# An antibody Fv against a KEOPS complex subunit

The target is a KEOPS complex subunit: MKKLKAEIKITYEDPRAAKSIAAAVSPDNLNPPKGLSVETEAVGSSVRSVITCDKKIETFISTIDDLLSAIQSAEKTLAGIQL

The starting Fv, numbered sequentially along each chain: VH: EVKLDETGGGLVQPGRPMKLSCVASGFTFSDYYMNWVRQSPEKGLEWVAQIRNKAKGYETYYSDSVKGRFTISRDDSKSSVYLQMNNLRAEDMGIYYCTSRKHLHDYWGQGTLVTVSA VL: DVVMTQTPLSLPVSLGDQASISCRSSQSRLQVINPDLLHWYLQKPGQSPKLLIYKGFLRASGVPDRFSGSGSGTDFTLKISRVEAEDLGVYFCSQDFRGRITFGGGTKLEIK

In silico complex, binder last:
Amino acid sequence: MKKLKAEIKITYEDPRAAKSIAAAVSPDNLNPPKGLSVETEAVGSSVRSVITCDKKIETFISTIDDLLSAIQSAEKTLAGIQL
Amino acid sequence: EVKLDETGGGLVQPGRPMKLSCVASGFTFSDYYMNWVRQSPEKGLEWVAQIRNKAKGYETYYSDSVKGRFTISRDDSKSSVYLQMNNLRAEDMGIYYCTSRKHLHDYWGQGTLVTVSA
Amino acid sequence: DVVMTQTPLSLPVSLGDQASISCRSSQSRLQVINPDLLHWYLQKPGQSPKLLIYKGFLRASGVPDRFSGSGSGTDFTLKISRVEAEDLGVYFCSQDFRGRITFGGGTKLEIK
Repeated sequence: MKKLKAEIKITYEDPRAAKSIAAAVSPDNLNPPKGLSVETEAVGSSVRSVITCDKKIETFISTIDDLLSAIQSAEKTLAGIQL
Repeated sequence: EVKLDETGGGLVQPGRPMKLSCVASGFTFSDYYMNWVRQSPEKGLEWVAQIRNKAKGYETYYSDSVKGRFTISRDDSKSSVYLQMNNLRAEDMGIYYCTSRKHLHDYWGQGTLVTVSA
Repeated sequence: DVVMTQTPLSLPVSLGDQASISCRSSQSRLQVINPDLLHWYLQKPGQSPKLLIYKGFLRASGVPDRFSGSGSGTDFTLKISRVEAEDLGVYFCSQDFRGRITFGGGTKLEIK
């Protein structure tokens, strides 16, 4: 059984930005299908996400894209409040 | 069978407006993010704007070079995306491509030429 | 702003050669350990760009396995194991960051 794994780390200038973005894109907001795990946390000034998927490459890729889109949306919101 | 047909390009004087349109077929348009990308000899490929799908609230993003002057919009019932370009400058000249995007699926039209000259 | 720097600008080859094209991103805040967030495109004369490699490793539909992408951090490479005539054209890398899409300046693959 092969397991797909991605690890994404994005570093910001401000730890408060990292914390806000990590909260905004939590696993509850991604609604992942069965066989898929998405864990996102703020570590210092960075947002770190780990995605594991045990079978479907298409699901794995779409999950990564959805996470990055959610991060971009959260970043836009913070830019609107002068991040 | 995917097609993206850009129209609306042509010659325009600096400071004047122009609107580009792109009609899509061969895919479920409403699921895709849509972009405009331009190409010129001086700058190469340059992303201009993105509009996301309904699930993402039709969020829009703009490059700094066009923010405040250009507006991207879409009409899912017509499978169309638009670019309203105001206050055109010489640096805006180029071939404008309409592109569609859903994960691995990335389609481009043939482009429409925008020429900006006095 | 992110700048994508491609090298070389021109790459003359003989058919059957291996080719290697490099792309470097100026931003270092984004780290993707697997997969990369970088895409590769080929533009043939008179045509629009077409996707070759998505997220550093996944070949687009119809792209032969002689194309492969690699890299991490800020440094990325496209390799073509055996160049064929249909591979000639301009190659672009592309990366998304902070809601923006950035393209490299292009590498022209041409016959010696």

Every structure and outcome here comes from a prediction model, and none from an experiment.

## The VL loops

Trial 1 puts phenylalanine in place of VL Leu58, in CDR-L2, and predicted affinity rises. The leucine touches only Ile61 of the target's helix, whereas the ring also reaches Ile57 and Phe60, so it probably covers this hydrophobic patch more fully. Next door, VL Phe57 gives up its contacts with Ile57 and Ile61, and farther off VL Asp96 gains a hydrogen bond to target Gln72. This design becomes the reference.

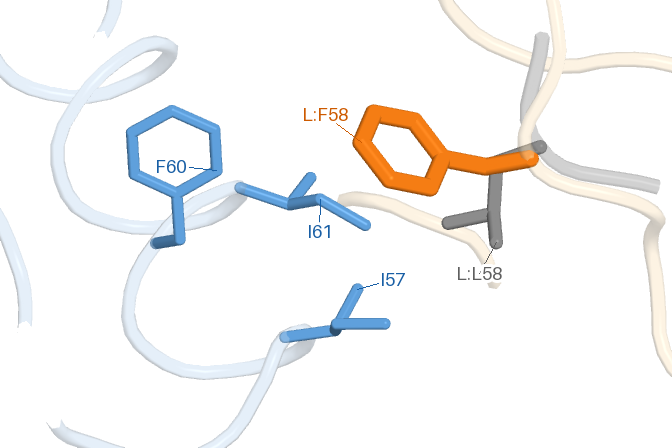
Phenylalanine (orange) in place of VL Leu58 (gray), with target Ile57, Phe60 and Ile61 (blue). Here and below, any dashes link polar atoms that lie close in one sampled model; the text counts only contacts that most of the models share.

Trial 2 tries arginine in place of VL Gly99, in CDR-L3. The design is far less likely to bind, by the model. The glycine just grazes target Gln72, and the variant cannot be placed on the target with confidence. There may be no room for a long side chain, or the loop may need glycine's backbone freedom. Gly99 stays.

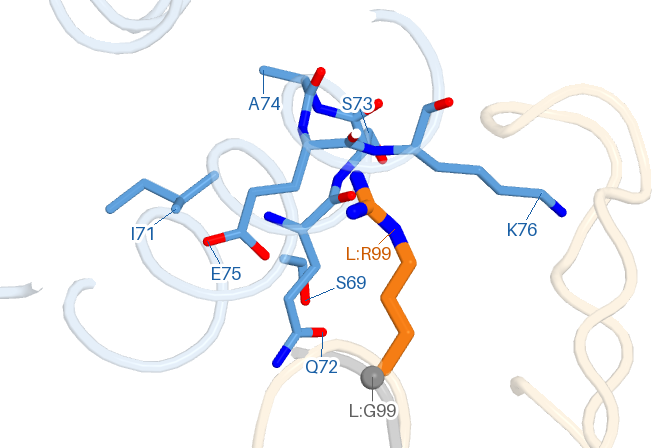
Arginine in place of VL Gly99, laid onto the reference pose near target Gln72, Ser73 and Glu75.

Trial 3 makes an edit in each VL loop: leucine in place of Pro35, methionine in place of Phe57 and serine in place of Arg98. The modelled interaction gets stronger. Leu35 keeps the proline's contacts with target Ala6 and Ile64 but not Phe60, and position 57 has no lasting contact before or after. Ser98 makes a hydrogen bond to target Glu75, which the arginine only brushes. VL Arg29 trades its salt bridge with target Glu13 for a hydrogen bond to the Thr11 backbone. The credit cannot be divided, and all three edits join the reference.

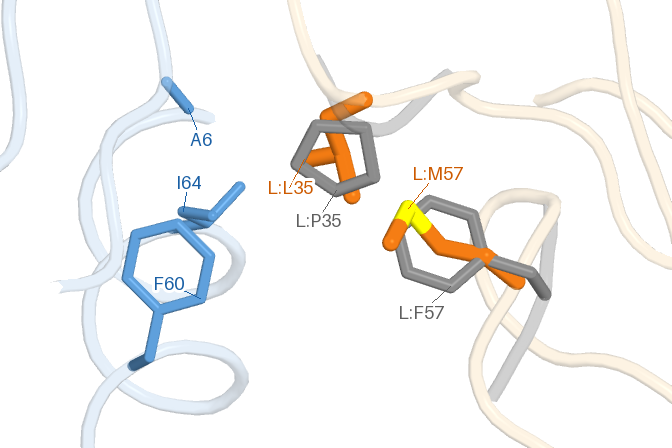
Leucine and methionine in place of VL Pro35 and Phe57, with target Ala6, Phe60 and Ile64.

## CDR-H2 and CDR-L1

With glutamine in place of VH Glu59, in CDR-H2, trial 4 gives lower predicted affinity. Both side chains lie against target Ser73 and hydrogen-bond to it, but the glutamine loses the contact with Lys76, and VL Arg29 drops its newly gained bond to Thr11. In this setting, a negative charge near the target's lysine may be useful. The reference keeps Glu59.

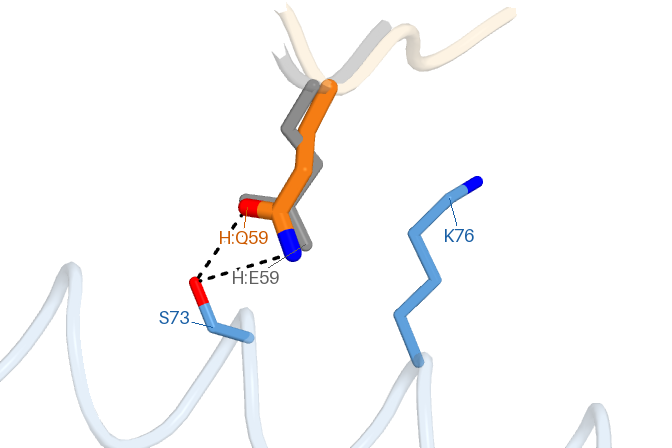
Glutamine in place of VH Glu59, with target Ser73 and Lys76.

Trial 5, tyrosine in place of VL Leu37 in CDR-L1, is inferior by the score. Either residue rests on target Leu68, and VL Arg29 even gains a salt bridge to target Glu75, so the contacts do not explain the drop. Perhaps leucine's shape fits this spot better than a rigid ring with a polar tip. The edit is set aside.

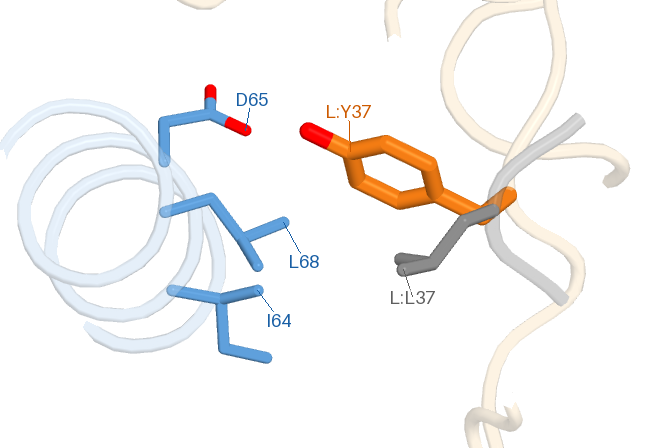
Tyrosine in place of VL Leu37, with target Ile64, Asp65 and Leu68.

In trial 6, histidine in place of VL Gln31, also in CDR-L1, raises predicted affinity. This residue pairs backbone to backbone with Lys9 in the target's strand, both before and after. The differences lie in CDR-L3, where VL Phe97 settles onto target Ile10 and VL Ser98 loses its bond to Glu75. The benefit may therefore be indirect. His31 goes into the reference.

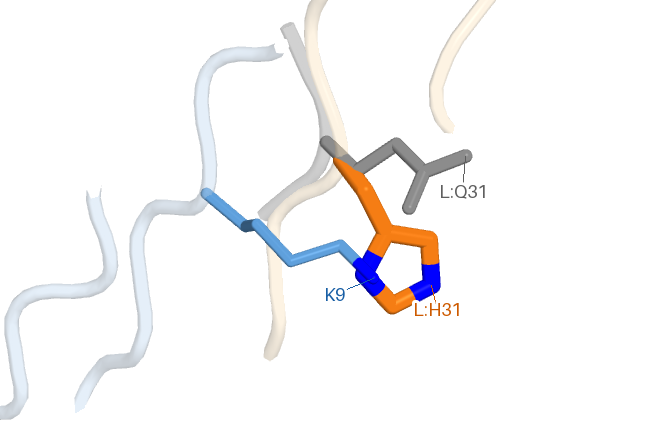
Histidine in place of VL Gln31, with target Lys9.

## Along the target's helix

Trial 7 combines glutamine in place of VH Glu59 with leucine in place of VL Asp36 and isoleucine in place of VL Leu37. Predicted affinity falls sharply, and the model finds no reliable arrangement of the complex. In the reference, Glu59 bonds to target Ser73, Leu37 sits on target Leu68, and Asp36 has no consistent contact. Losing the aspartate or moving the branch point at 37 could distort CDR-L1, but this trial cannot separate the causes. None of the edits is kept.

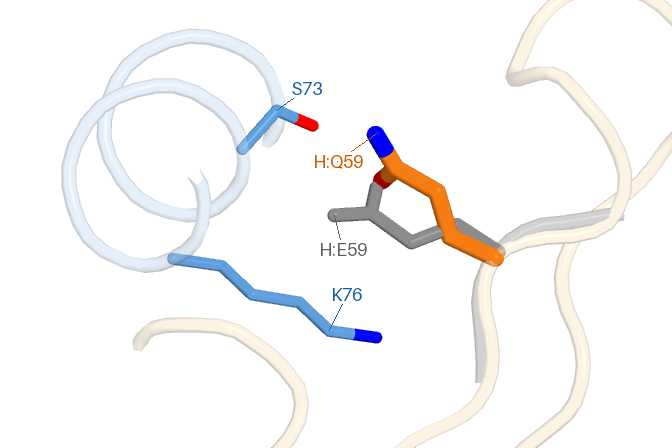
Glutamine in place of VH Glu59, laid onto the reference pose beside target Ser73 and Lys76.

Trial 8 tests glutamine in place of VH Glu59 alone, now alongside VL His31, and the modelled interaction gets weaker. Its own contacts with target Ser73 survive, but nearby VH Arg52 loses its hydrogen bond to Ser73 and forms one to Ser69. The glutamate may help to position that arginine. The reference stands, and this milder loss suggests that the VL edits account for the severity of trial 7.

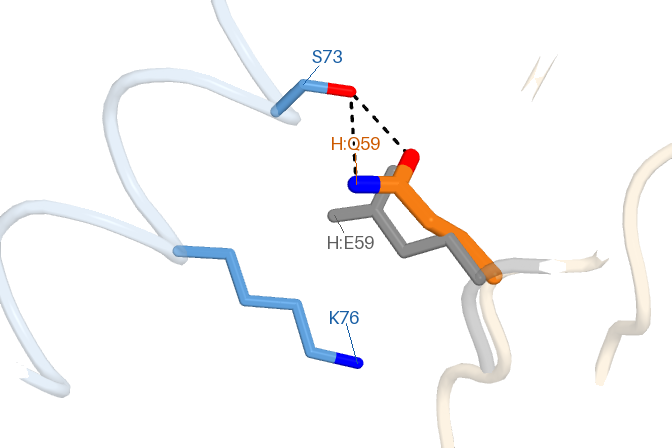
Glutamine in place of VH Glu59, beside target Ser73 and Lys76.

Trial 9 has glutamine in place of VH Glu59, phenylalanine in place of the framework residue VL Tyr54, and aspartate in place of VL Phe97. Predicted affinity is much lower, and no dependable model of the complex emerges. Tyr54 lies against target Ile61 and Asp65 and hydrogen-bonds to the latter, which phenylalanine cannot do. Aspartate at 97 puts a charge where a ring meets target Ile10. Either could add to the cost of the glutamine, and all three are discarded.

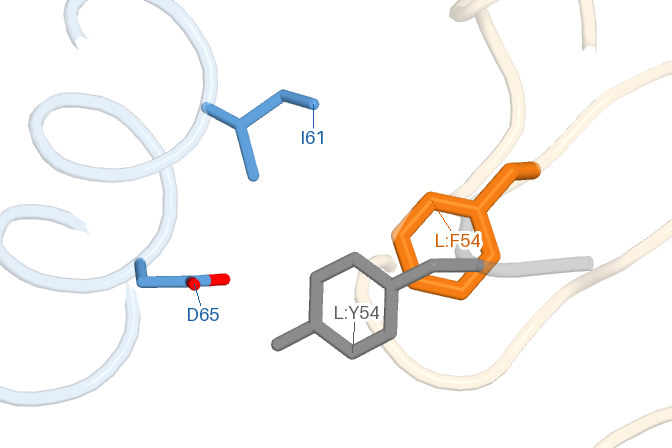
Phenylalanine in place of VL Tyr54, with target Ile61 and Asp65.

Trial 10 pairs glutamine in place of VH Glu59 with glutamate in place of VH Arg101, in CDR-H3. This variant is far inferior by the score, and its position on the target is uncertain. Arg101 makes no sustained target contact, yet comparison with trial 8 points to it for the extra loss. Reversing its charge may disturb CDR-H3 or repel target Asp65 and Asp66. The reference is unchanged.

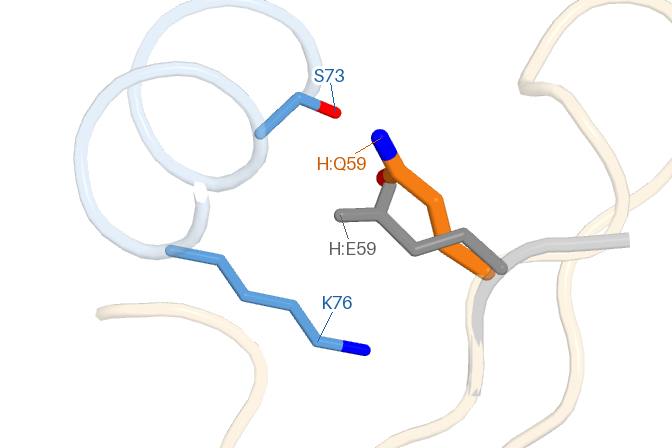
Glutamine in place of VH Glu59, superimposed on the reference pose with target Ser73 and Lys76.

Trial 11 pairs glutamine in place of VH Glu59 with asparagine in place of VH Lys56, also in CDR-H2. By the model, the design is more likely to bind. Asn56 lightly touches target Ser69, where the lysine has no stable contact. Gln59 keeps the bond to target Ser73 and now reaches Lys76, while VH Arg52 shifts toward Gln72. Only Asn56 separates this design from trial 8, so it makes the difference when Gln59 is present. Removing a positive and a negative charge together may preserve the loop's balance, though Asn56 is not tested alone. Both edits enter the reference.

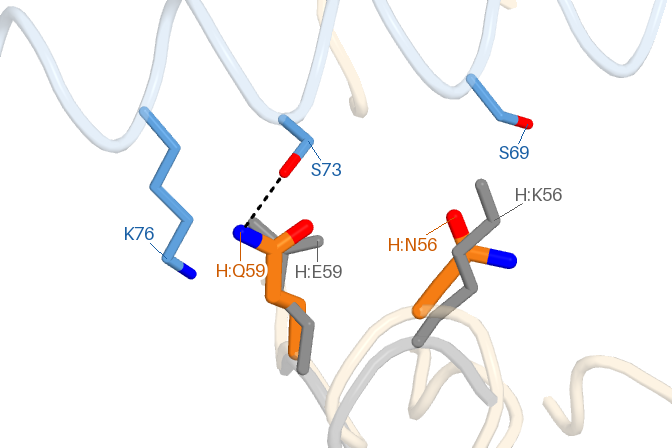
Glutamine and asparagine in place of VH Glu59 and Lys56, with target Ser69, Ser73 and Lys76.

## The strand edge and the helix face

In trial 12, histidine in place of VL Val32, in CDR-L1, makes the modelled interaction much weaker. The valine nestles against target Ile8, between two residues that pair with the target's strand. With histidine, the model has no confidence in how the proteins meet. A larger, polar ring probably fits poorly here and may break the pairing, so Val32 remains.

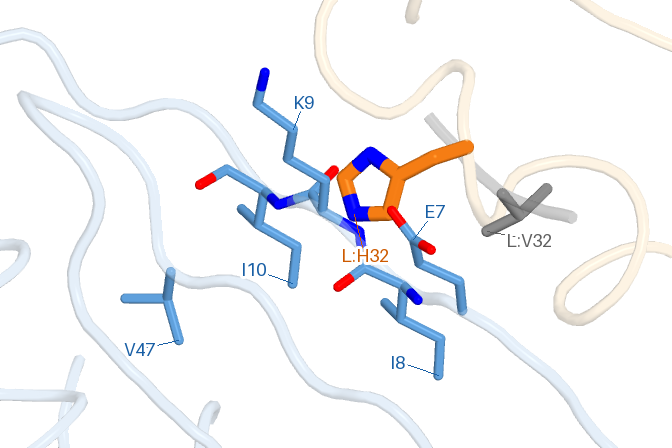
Histidine in place of VL Val32, laid onto the reference pose near target Glu7, Ile8, Lys9, Ile10 and Val47.

Trial 13 puts phenylalanine in place of VH Tyr33, in CDR-H1, and predicted affinity is about the same. The hydrogen bond to target Ser69 goes with the hydroxyl, leaving only a glancing contact. That bond seems to contribute little, perhaps because water serves the serine equally well. The reference retains tyrosine.

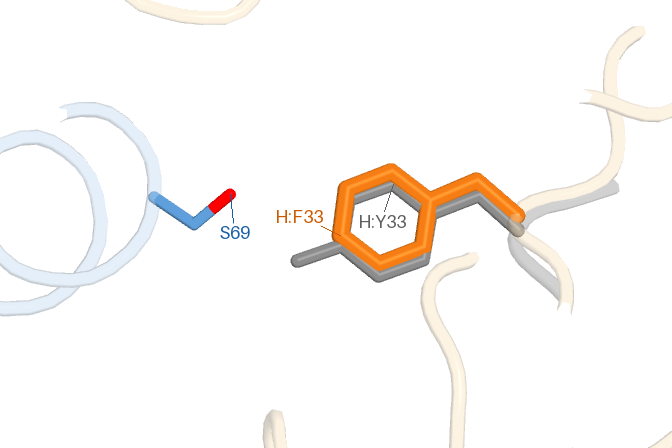
Phenylalanine in place of VH Tyr33, with target Ser69.

Trial 14 brings phenylalanine in place of VL Arg29, asparagine in place of VL Val32 and lysine in place of VL Tyr54. The design is far less likely to bind, by the model, which offers no trustworthy complex. Phenylalanine could keep Arg29's backbone pairing with target Thr11 but not its side-chain hydrogen bond. Asparagine brings polarity to target Ile8, as histidine does in trial 12, and lysine removes the ring from target Ile61 and Asp65. Any of these may contribute, and none is carried forward.

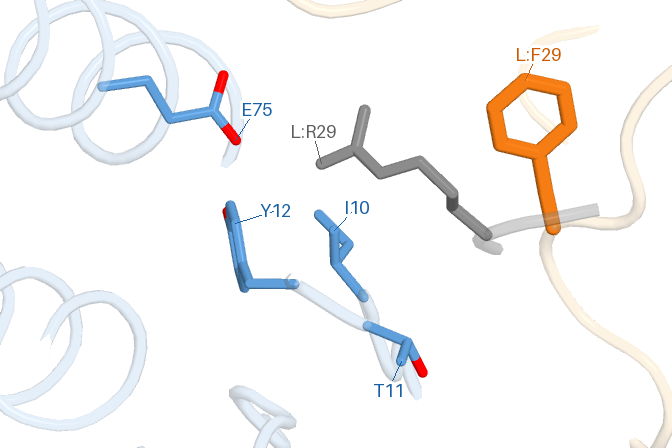
Phenylalanine in place of VL Arg29, laid onto the reference pose near target Ile10, Thr11, Tyr12 and Glu75.

With arginine in place of VL Ile33 and serine in place of VL Phe58, trial 15 sees predicted affinity fall steeply. Ile33 pairs with the backbone of target Glu7 and leans against that residue, while Phe58 covers target Ile57 and Ile61. The variant has no well-defined placement. Arginine might seem a good match for Glu7, but its β-branched predecessor favors a strand, and serine cannot cover the hydrophobic patch. The two effects are not separable, and both edits are dropped.

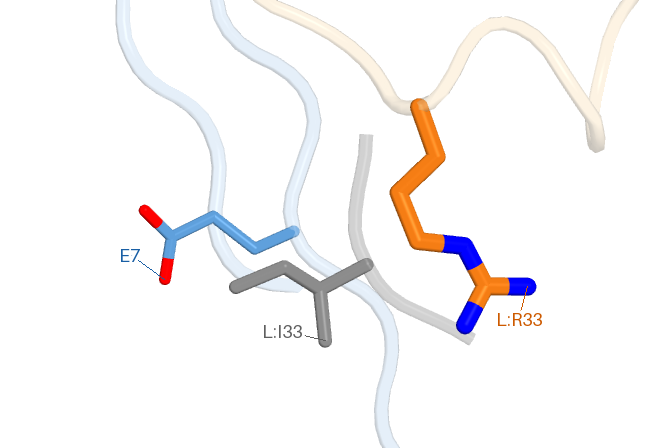
Arginine in place of VL Ile33, laid onto the reference pose beside target Glu7.

## The whole interface

The best design is that of trial 11: VH: EVKLDETGGGLVQPGRPMKLSCVASGFTFSDYYMNWVRQSPEKGLEWVAQIRNKANGYQTYYSDSVKGRFTISRDDSKSSVYLQMNNLRAEDMGIYYCTSRKHLHDYWGQGTLVTVSA VL: DVVMTQTPLSLPVSLGDQASISCRSSQSRLHVINLDLLHWYLQKPGQSPKLLIYKGMFRASGVPDRFSGSGSGTDFTLKISRVEAEDLGVYFCSQDFSGRITFGGGTKLEIK

It carries VH Asn56 and Gln59, and VL His31, Leu35, Met57, Phe58 and Ser98. Its predicted affinity is far higher than the start's, and its interface is modelled with confidence.

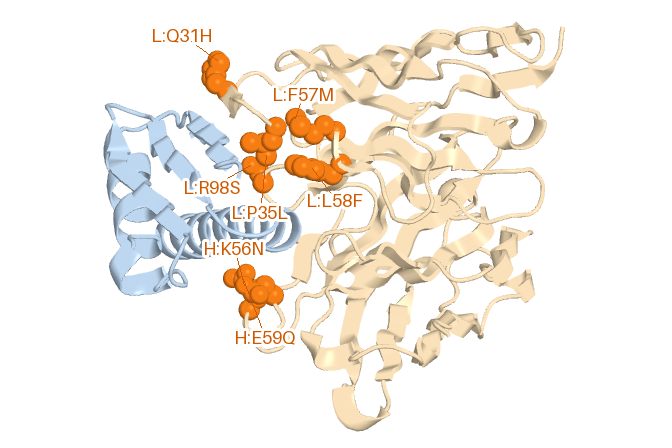
The final complex, with the target pale blue, the binder pale orange and side chains that differ from the start as orange spheres.

The predictions favor a binder that holds the target's strand and helix together. VL Arg29, His31 and Ile33 pair with the backbone of target Thr11, Lys9 and Glu7. Around them, the target takes nonpolar side chains: compact VL Val32 on Ile8, Phe97 on Ile10, Leu35 on Ala6 and Ile64, Leu37 on Leu68, and an aromatic ring at VL 58 over Ile57 and Ile61.

Farther along the helix, the models favor polar partners. Target Asp65 is held by VL Tyr54, VL Lys55 and VH His103. Target Gln72, Ser73 and Lys76 meet VH Arg52, Gln59, Thr60 and Tyr61, with Gln59 favored only in the company of Asn56. The hydroxyl of VH Tyr33 appears dispensable.

The predictions argue against polar residues at VL 32, tyrosine at VL 37, a long side chain at VL 99 and a negative charge at VH 101. On weaker evidence from combined edits, they also favor keeping VL Tyr54 and avoiding polar replacements for VL Phe58 and Phe97.